# Side-chain swaps in a minibinder against a bacterial glycosyltransferase

The surface this minibinder covers on its target, a bacterial glycosyltransferase, is helical and rich in charge. Acidic and basic side chains lie among a few leucines, a valine and a threonine. Nothing here is measured in a laboratory: all structures and effects on binding are computed.

Target sequence: MSFMKMNYLTILFTIMATTLSVHAEQTSTMPMFQETDSKAVALRSGMAKLWEDHITYTRNYIISALAGLEDGGTVAQRLLRNQDDIGDAIKPYYGEEAGEKLTVLLREHITIATEVVTAAKANNNEELSKAQAKWNTNGDDIAAFLSSANPHWGRNDMTMMLHKHLEYTTTEVVSRLKKDWTADIDAYDQGHQHMLMFADILTEGIVKKFPEKFAQ

Starting binder, 66 residues: MTDLEILIEEAKKFIIEREGKTTPSKFLDWVLKNHPEEYKRLSKDEKMELFFEFLKFVKEVQEALK

On binder helix 2, P24 rests against target E108, while S25 hydrogen-bonds to that glutamate and touches target L105. Binder L28 lies on target K101 and V104, binder D29 forms a salt bridge with that lysine, and binder L32 meets target E97. On binder helix 4, K47 pairs with target E100 and F51 covers target V104.

Each candidate carries one or more binder swaps, made on the best design so far and compared with it.

## Candidate 1: K47R, M48D, F51P

Variant K47R/M48D/F51P is predicted to be affinity-lowering. The swaps alter the partner of target E100, put an acid near target D84 and remove the ring from target V104. Proline may also disrupt helix 4. The variant has no reliable placement on the target, so these causes are guesses, and the starting design stays.

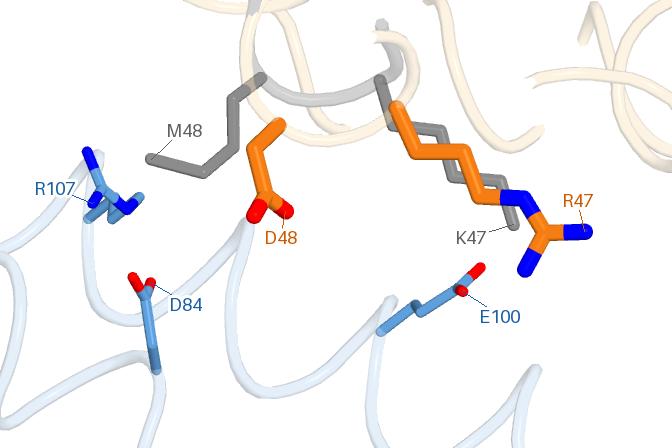
K47R and M48D overlaid on the earlier pose, with old side chains gray, new ones orange, and target D84, E100 and R107 blue. Throughout, dashed lines are the polar contacts of just the one model drawn; only those that persist from model to model count as bonds in the text.

## Candidate 2: P24K

My read on the prediction for P24K is a probable loss in affinity. Lysine might seem a natural partner for target E108, which the proline touches, but no convincing complex emerges. Proline's rigidity may help shape this end of helix 2, and it is retained.

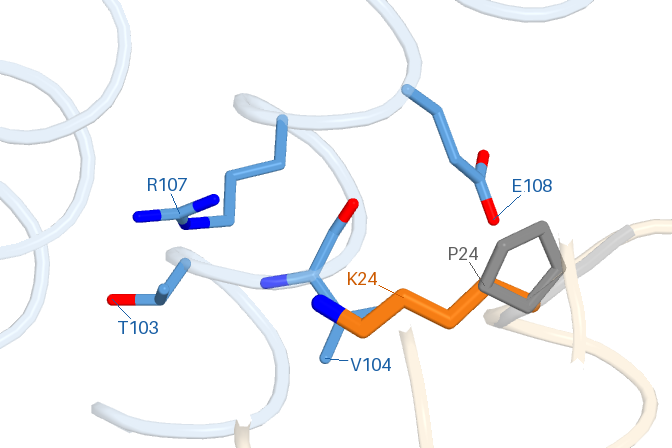
P24K overlaid on the earlier pose beside target T103, V104, R107 and E108.

## Candidate 3: K47N, M48H, F51I

For the K47N/M48H/F51I variant, predicted binding deteriorates. Asparagine cannot form the salt bridge to target E100, isoleucine offers target V104 less surface, and histidine replaces a methionine that only grazes the target. The new contacts are uncertain, no single swap can be blamed, and none is kept.

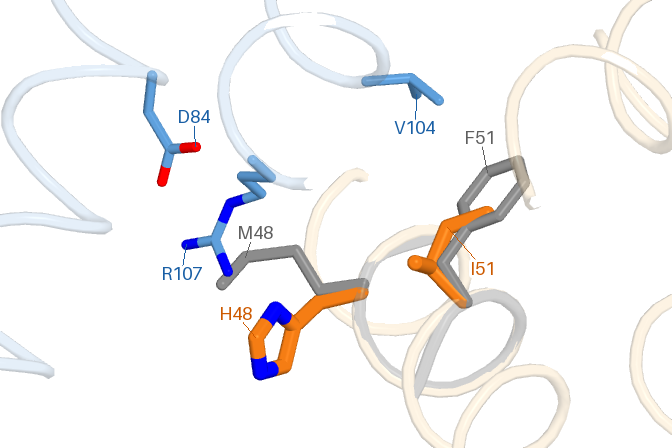
F51I and M48H on the earlier pose, with target D84, V104 and R107.

## Candidate 4: T23M, L32Y, M48E

T23M/L32Y/M48E weakens modelled binding. Beforehand, binder T23 just brushes target E108, binder L32 contacts target E97, and binder M48 skims target D84 and R107. The new glutamate could repel that aspartate, but with three swaps and no dependable pose, the cause stays open. The starting design stands.

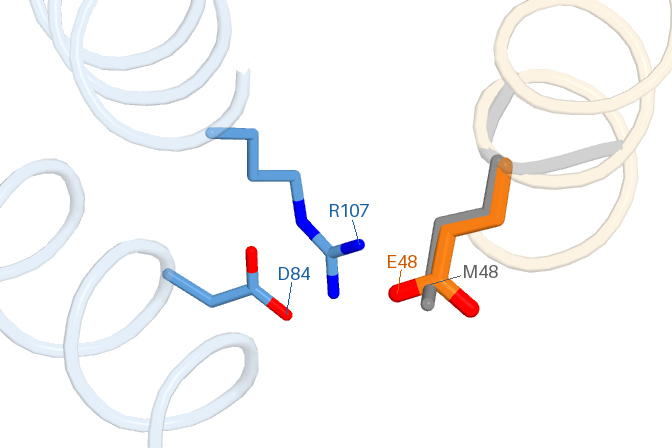
M48E on the earlier pose, near target D84 and R107.

## Candidate 5: K44I, K47G, L55R

Variant K44I/K47G/L55R is computed to be affinity-lowering and is dropped. Binder K44 and L55 start with only glancing contacts, to target D88 and T111 respectively. Glycine removes the side chain that pairs with target E100 and may loosen the helix, although the variant's position is too uncertain to tell what matters most.

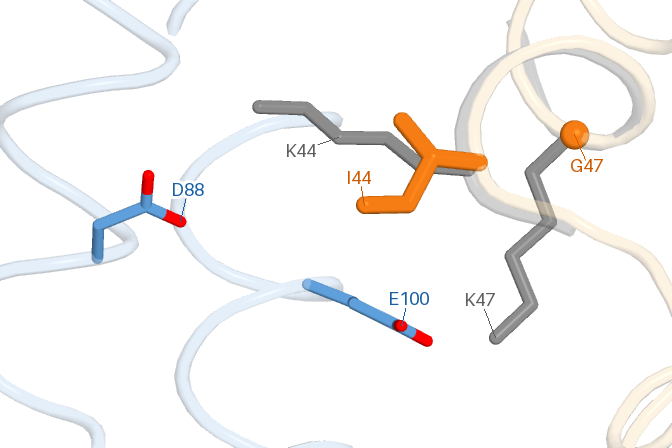
K44I and K47G on the earlier pose, with target D88 and E100.

## Candidate 6: F52L

For F52L, I read the prediction as a large gain in affinity. Neither phenylalanine nor leucine holds a lasting contact with the target here. The new contacts appear elsewhere: binder L28 and Y39, the latter on helix 3, now pack against target E100, and the tyrosine also hydrogen-bonds to it.

A smaller side chain on helix 4 may let the binder's helices settle into a better fit. This candidate becomes the best design so far.

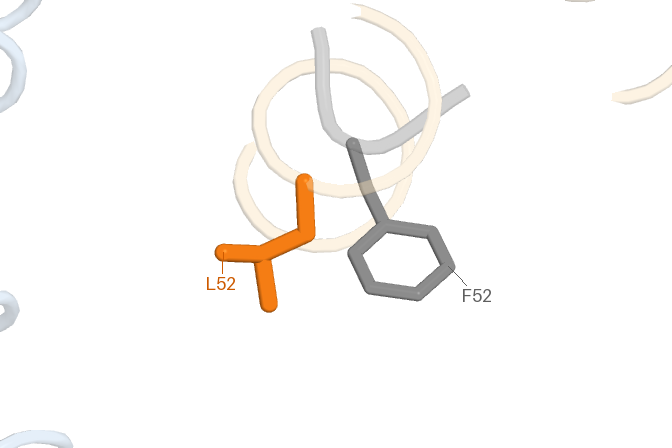
F52L in close-up, with no target residue near enough to draw.

## Candidate 7: S25E

For the S25E variant, binding is expected to deteriorate sharply. Serine hydrogen-bonds to target E108 through both backbone and side chain. Glutamate brings extra length and a like charge to that spot, which plausibly explains why no trustworthy pose is found. Serine stays.

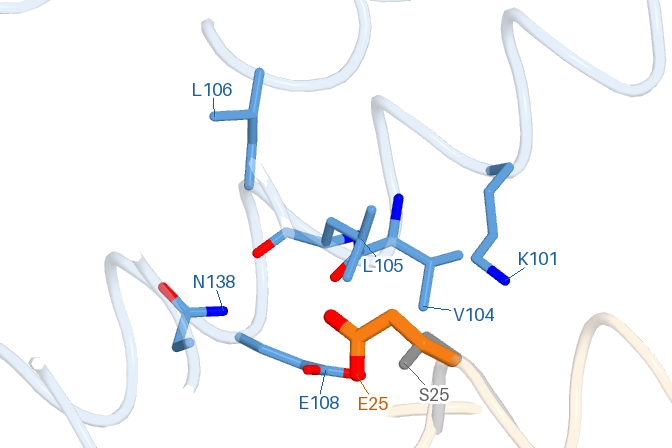
S25E on the earlier pose, among target residues including K101, L105 and E108.

## Candidate 8: S25W

S25W weakens predicted binding and is set aside. Tryptophan keeps the backbone hydrogen bond to target E108 and the contact with target L105, and also reaches target K101 and F145. However, the side-chain hydrogen bond disappears. Both swaps at this position suggest that a small hydrogen-bond donor suits it better than added bulk.

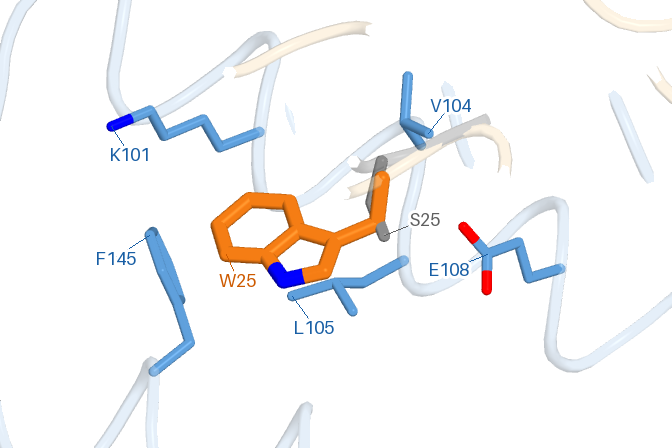
S25W with target K101, V104, L105, E108 and F145.

## Candidate 9: E60K

Variant E60K comes out as affinity-lowering in the prediction. Neither side chain at this helix 4 position engages the target consistently, so the contacts do not explain the result. The F52L design remains the best so far.

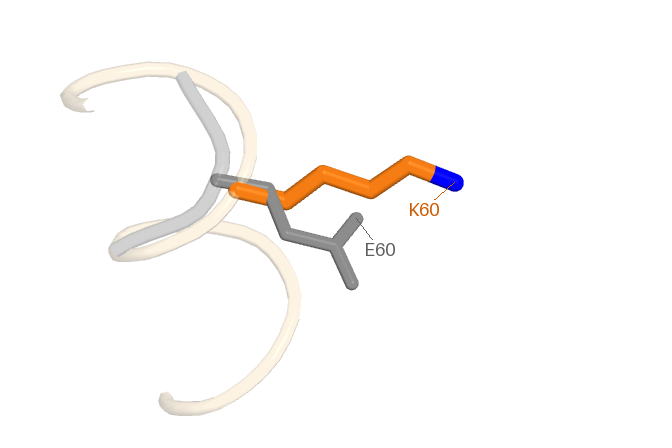
E60K in close-up, with no target residue within drawing range.

## Candidate 10: K47N

My read on K47N is a large loss in predicted affinity. Lysine both lies against target E100 and forms a salt bridge with it, whereas the asparagine variant cannot be placed with confidence. Because the swap is now isolated, it points to a need for lysine's charge, its reach, or both. Lysine is retained.

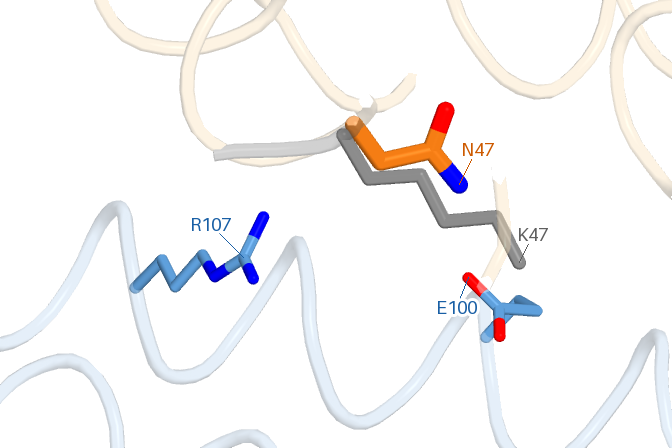
K47N on the earlier pose, beside target E100 and R107.

## Candidate 11: L32F, H35Y, E60K

For the L32F/H35Y/E60K variant, modelled binding improves greatly. Binder F32 rests on target E97 as leucine does, perhaps covering more of its carbon chain. Binder Y35, in a loop, and binder K60 make no stable target contact. The one new interaction brings binder K44 near the like-charged target K91, which hardly explains a gain.

Since E60K alone is unfavorable, one or both aromatic swaps may be responsible, but neither is tested alone. All three join F52L in the best design so far.

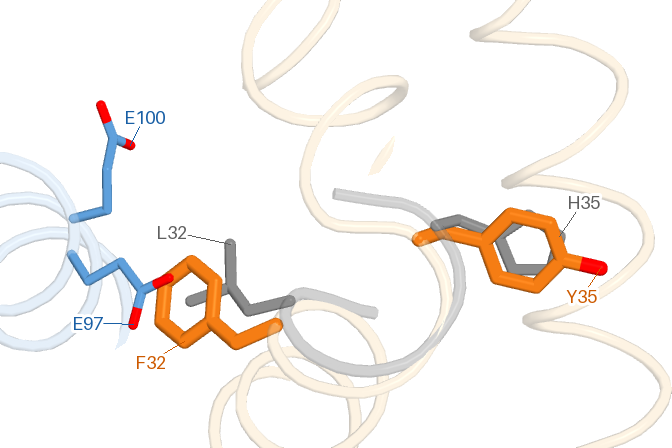
L32F and H35Y with target E97 and E100.

## Candidate 12: P24A, L28V, M48D

P24A/L28V/M48D greatly weakens computed binding, and none of it carries forward. Binder A24 still touches target E108 and adds a backbone hydrogen bond, but binder S25 loses its hydrogen bonds to that glutamate and its contact with target K101. The shorter binder V28 no longer reaches target E100.

Binder M48 by now lies on target L80 and R107. Aspartate gains a salt bridge with the arginine, but gives up the leucine and sits near the like-charged target D84. Elsewhere, some packing is gained, and binder K66 approaches another positive charge, target K130. The new bonds apparently cannot offset the combined costs.

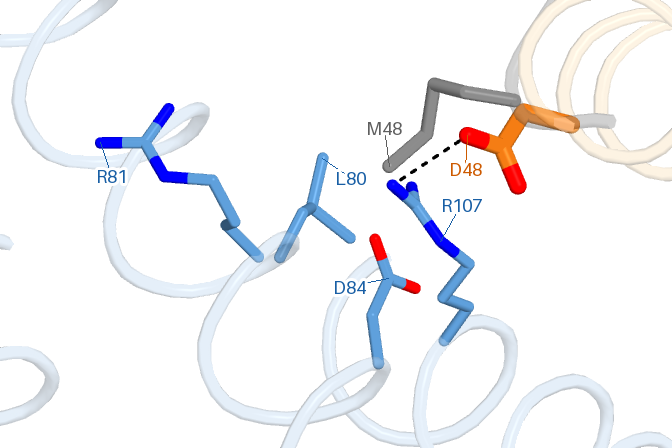
M48D with target L80, R81, D84 and R107.

## Candidate 13: F32H, Y39N, D45S

Variant F32H/Y39N/D45S is predicted to be strongly affinity-lowering and is discarded. Each swap replaces a contact residue: binder F32 lies on target E97, binder Y39 hydrogen-bonds to target E100, and binder D45 forms a salt bridge with target R81. No clear binding arrangement remains, and the three effects cannot be separated.

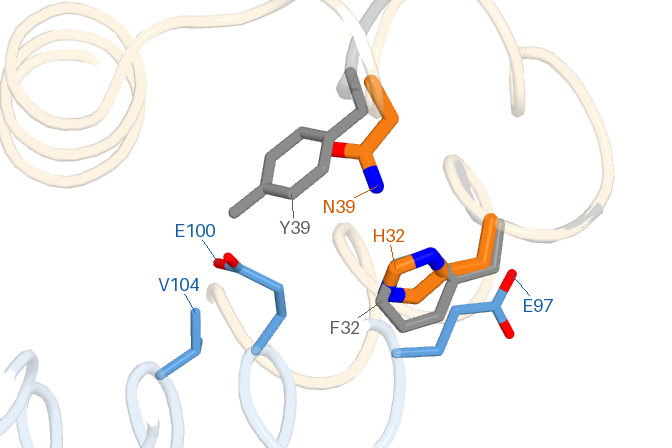
Y39N and F32H on the earlier pose, with target E97, E100 and V104.

## Candidate 14: F51S

I read the modelling of F51S as a probable loss in affinity. The ring spans target V104, R107 and E108, while serine offers only a hydrogen bond to the arginine. Other contacts appear, including binder L52 on target L80, but binder S25 again loses its hydrogen bonds to target E108. The ring may help hold both contacting helices in register, and it stays.

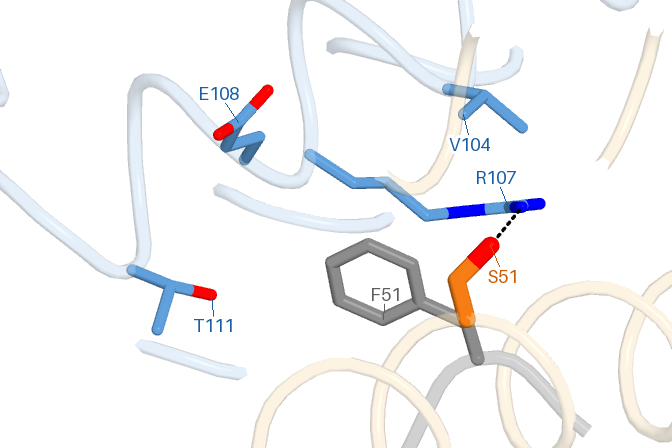
F51S with target V104, R107, E108 and T111.

## Candidate 15: D29W, F32H, K47N

For the D29W/F32H/K47N variant, predicted binding deteriorates steeply. The swaps remove the charges that pair with target K101 and E100 and make the ring at target E97 more polar. The new contacts cannot be assigned reliably. K47N is already costly alone, so this says little about the other two swaps, and none is adopted.

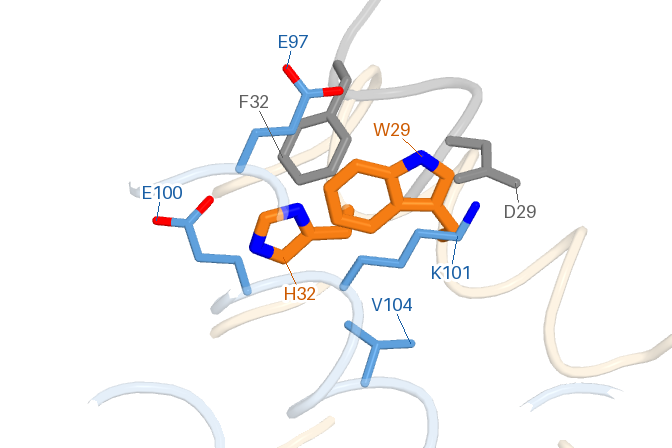
D29W and F32H with target E97, E100, K101 and V104.

## Candidate 16: K44Y

K44Y is expected to weaken binding greatly. Lysine forms a salt bridge with target D88 while lying close to target K91. Tyrosine removes both the attraction and the possible repulsion, and leaves the binder without a well-defined pose. The salt bridge seems to outweigh the nearby like charge, though the ring may also fit poorly. Lysine is kept.

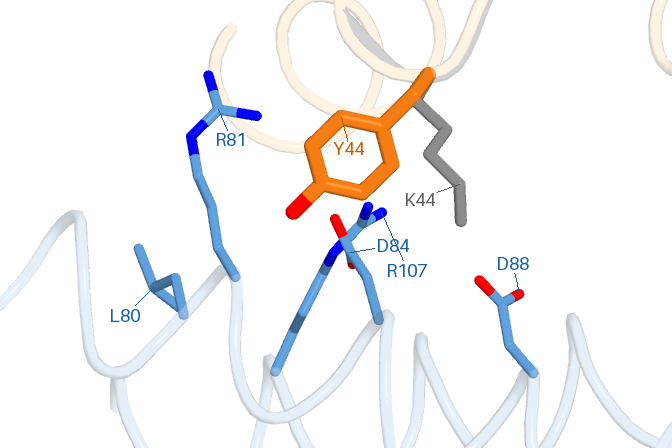
K44Y on the earlier pose, with target L80, R81, D84, D88 and R107.

## The final design: L32F, H35Y, F52L, E60K

The best design overall is candidate 11, which is predicted to bind far better than the starting design.

Final sequence: MTDLEILIEEAKKFIIEREGKTTPSKFLDWVFKNYPEEYKRLSKDEKMELFLEFLKFVKKVQEALK

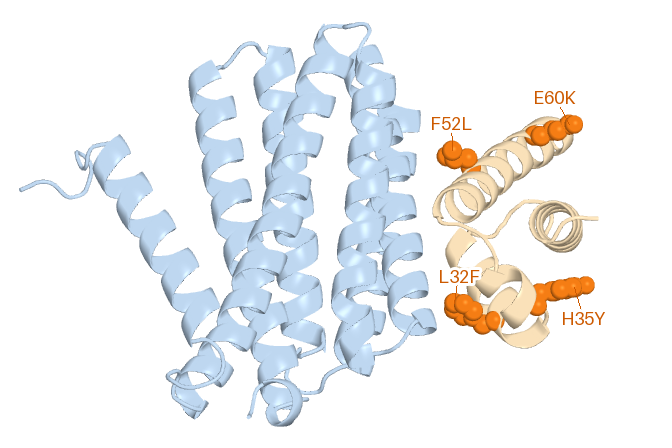
The whole final complex, with the target pale blue, the binder pale orange and side chains that differ from the start as orange spheres.

## What this target wants from a binder

The predictions favor nonpolar packing on and around target V104, supplied by binder L28 and the broad ring of F51. Binder P24, F32, M48 and L55 extend this packing, much of it against charged side chains, whose carbon stems can serve as nonpolar surface. At binder position 25, the preference is for a small hydrogen-bond donor facing target E108.

They also favor matched charges. Single swaps support binder K47 against target E100 and binder K44 against target D88. The salt bridges from binder D29 and D45 to target K101 and R81, and the hydrogen bond from binder Y39 to target E100, look useful but are tested only in combinations. Positions without direct contact matter too, as leucine at binder position 52 shows.

The predictions argue against large or acidic replacements for binder S25, lysine in place of binder P24, neutral replacements for binder K44 or K47, and trading the ring of binder F51 for a small polar group.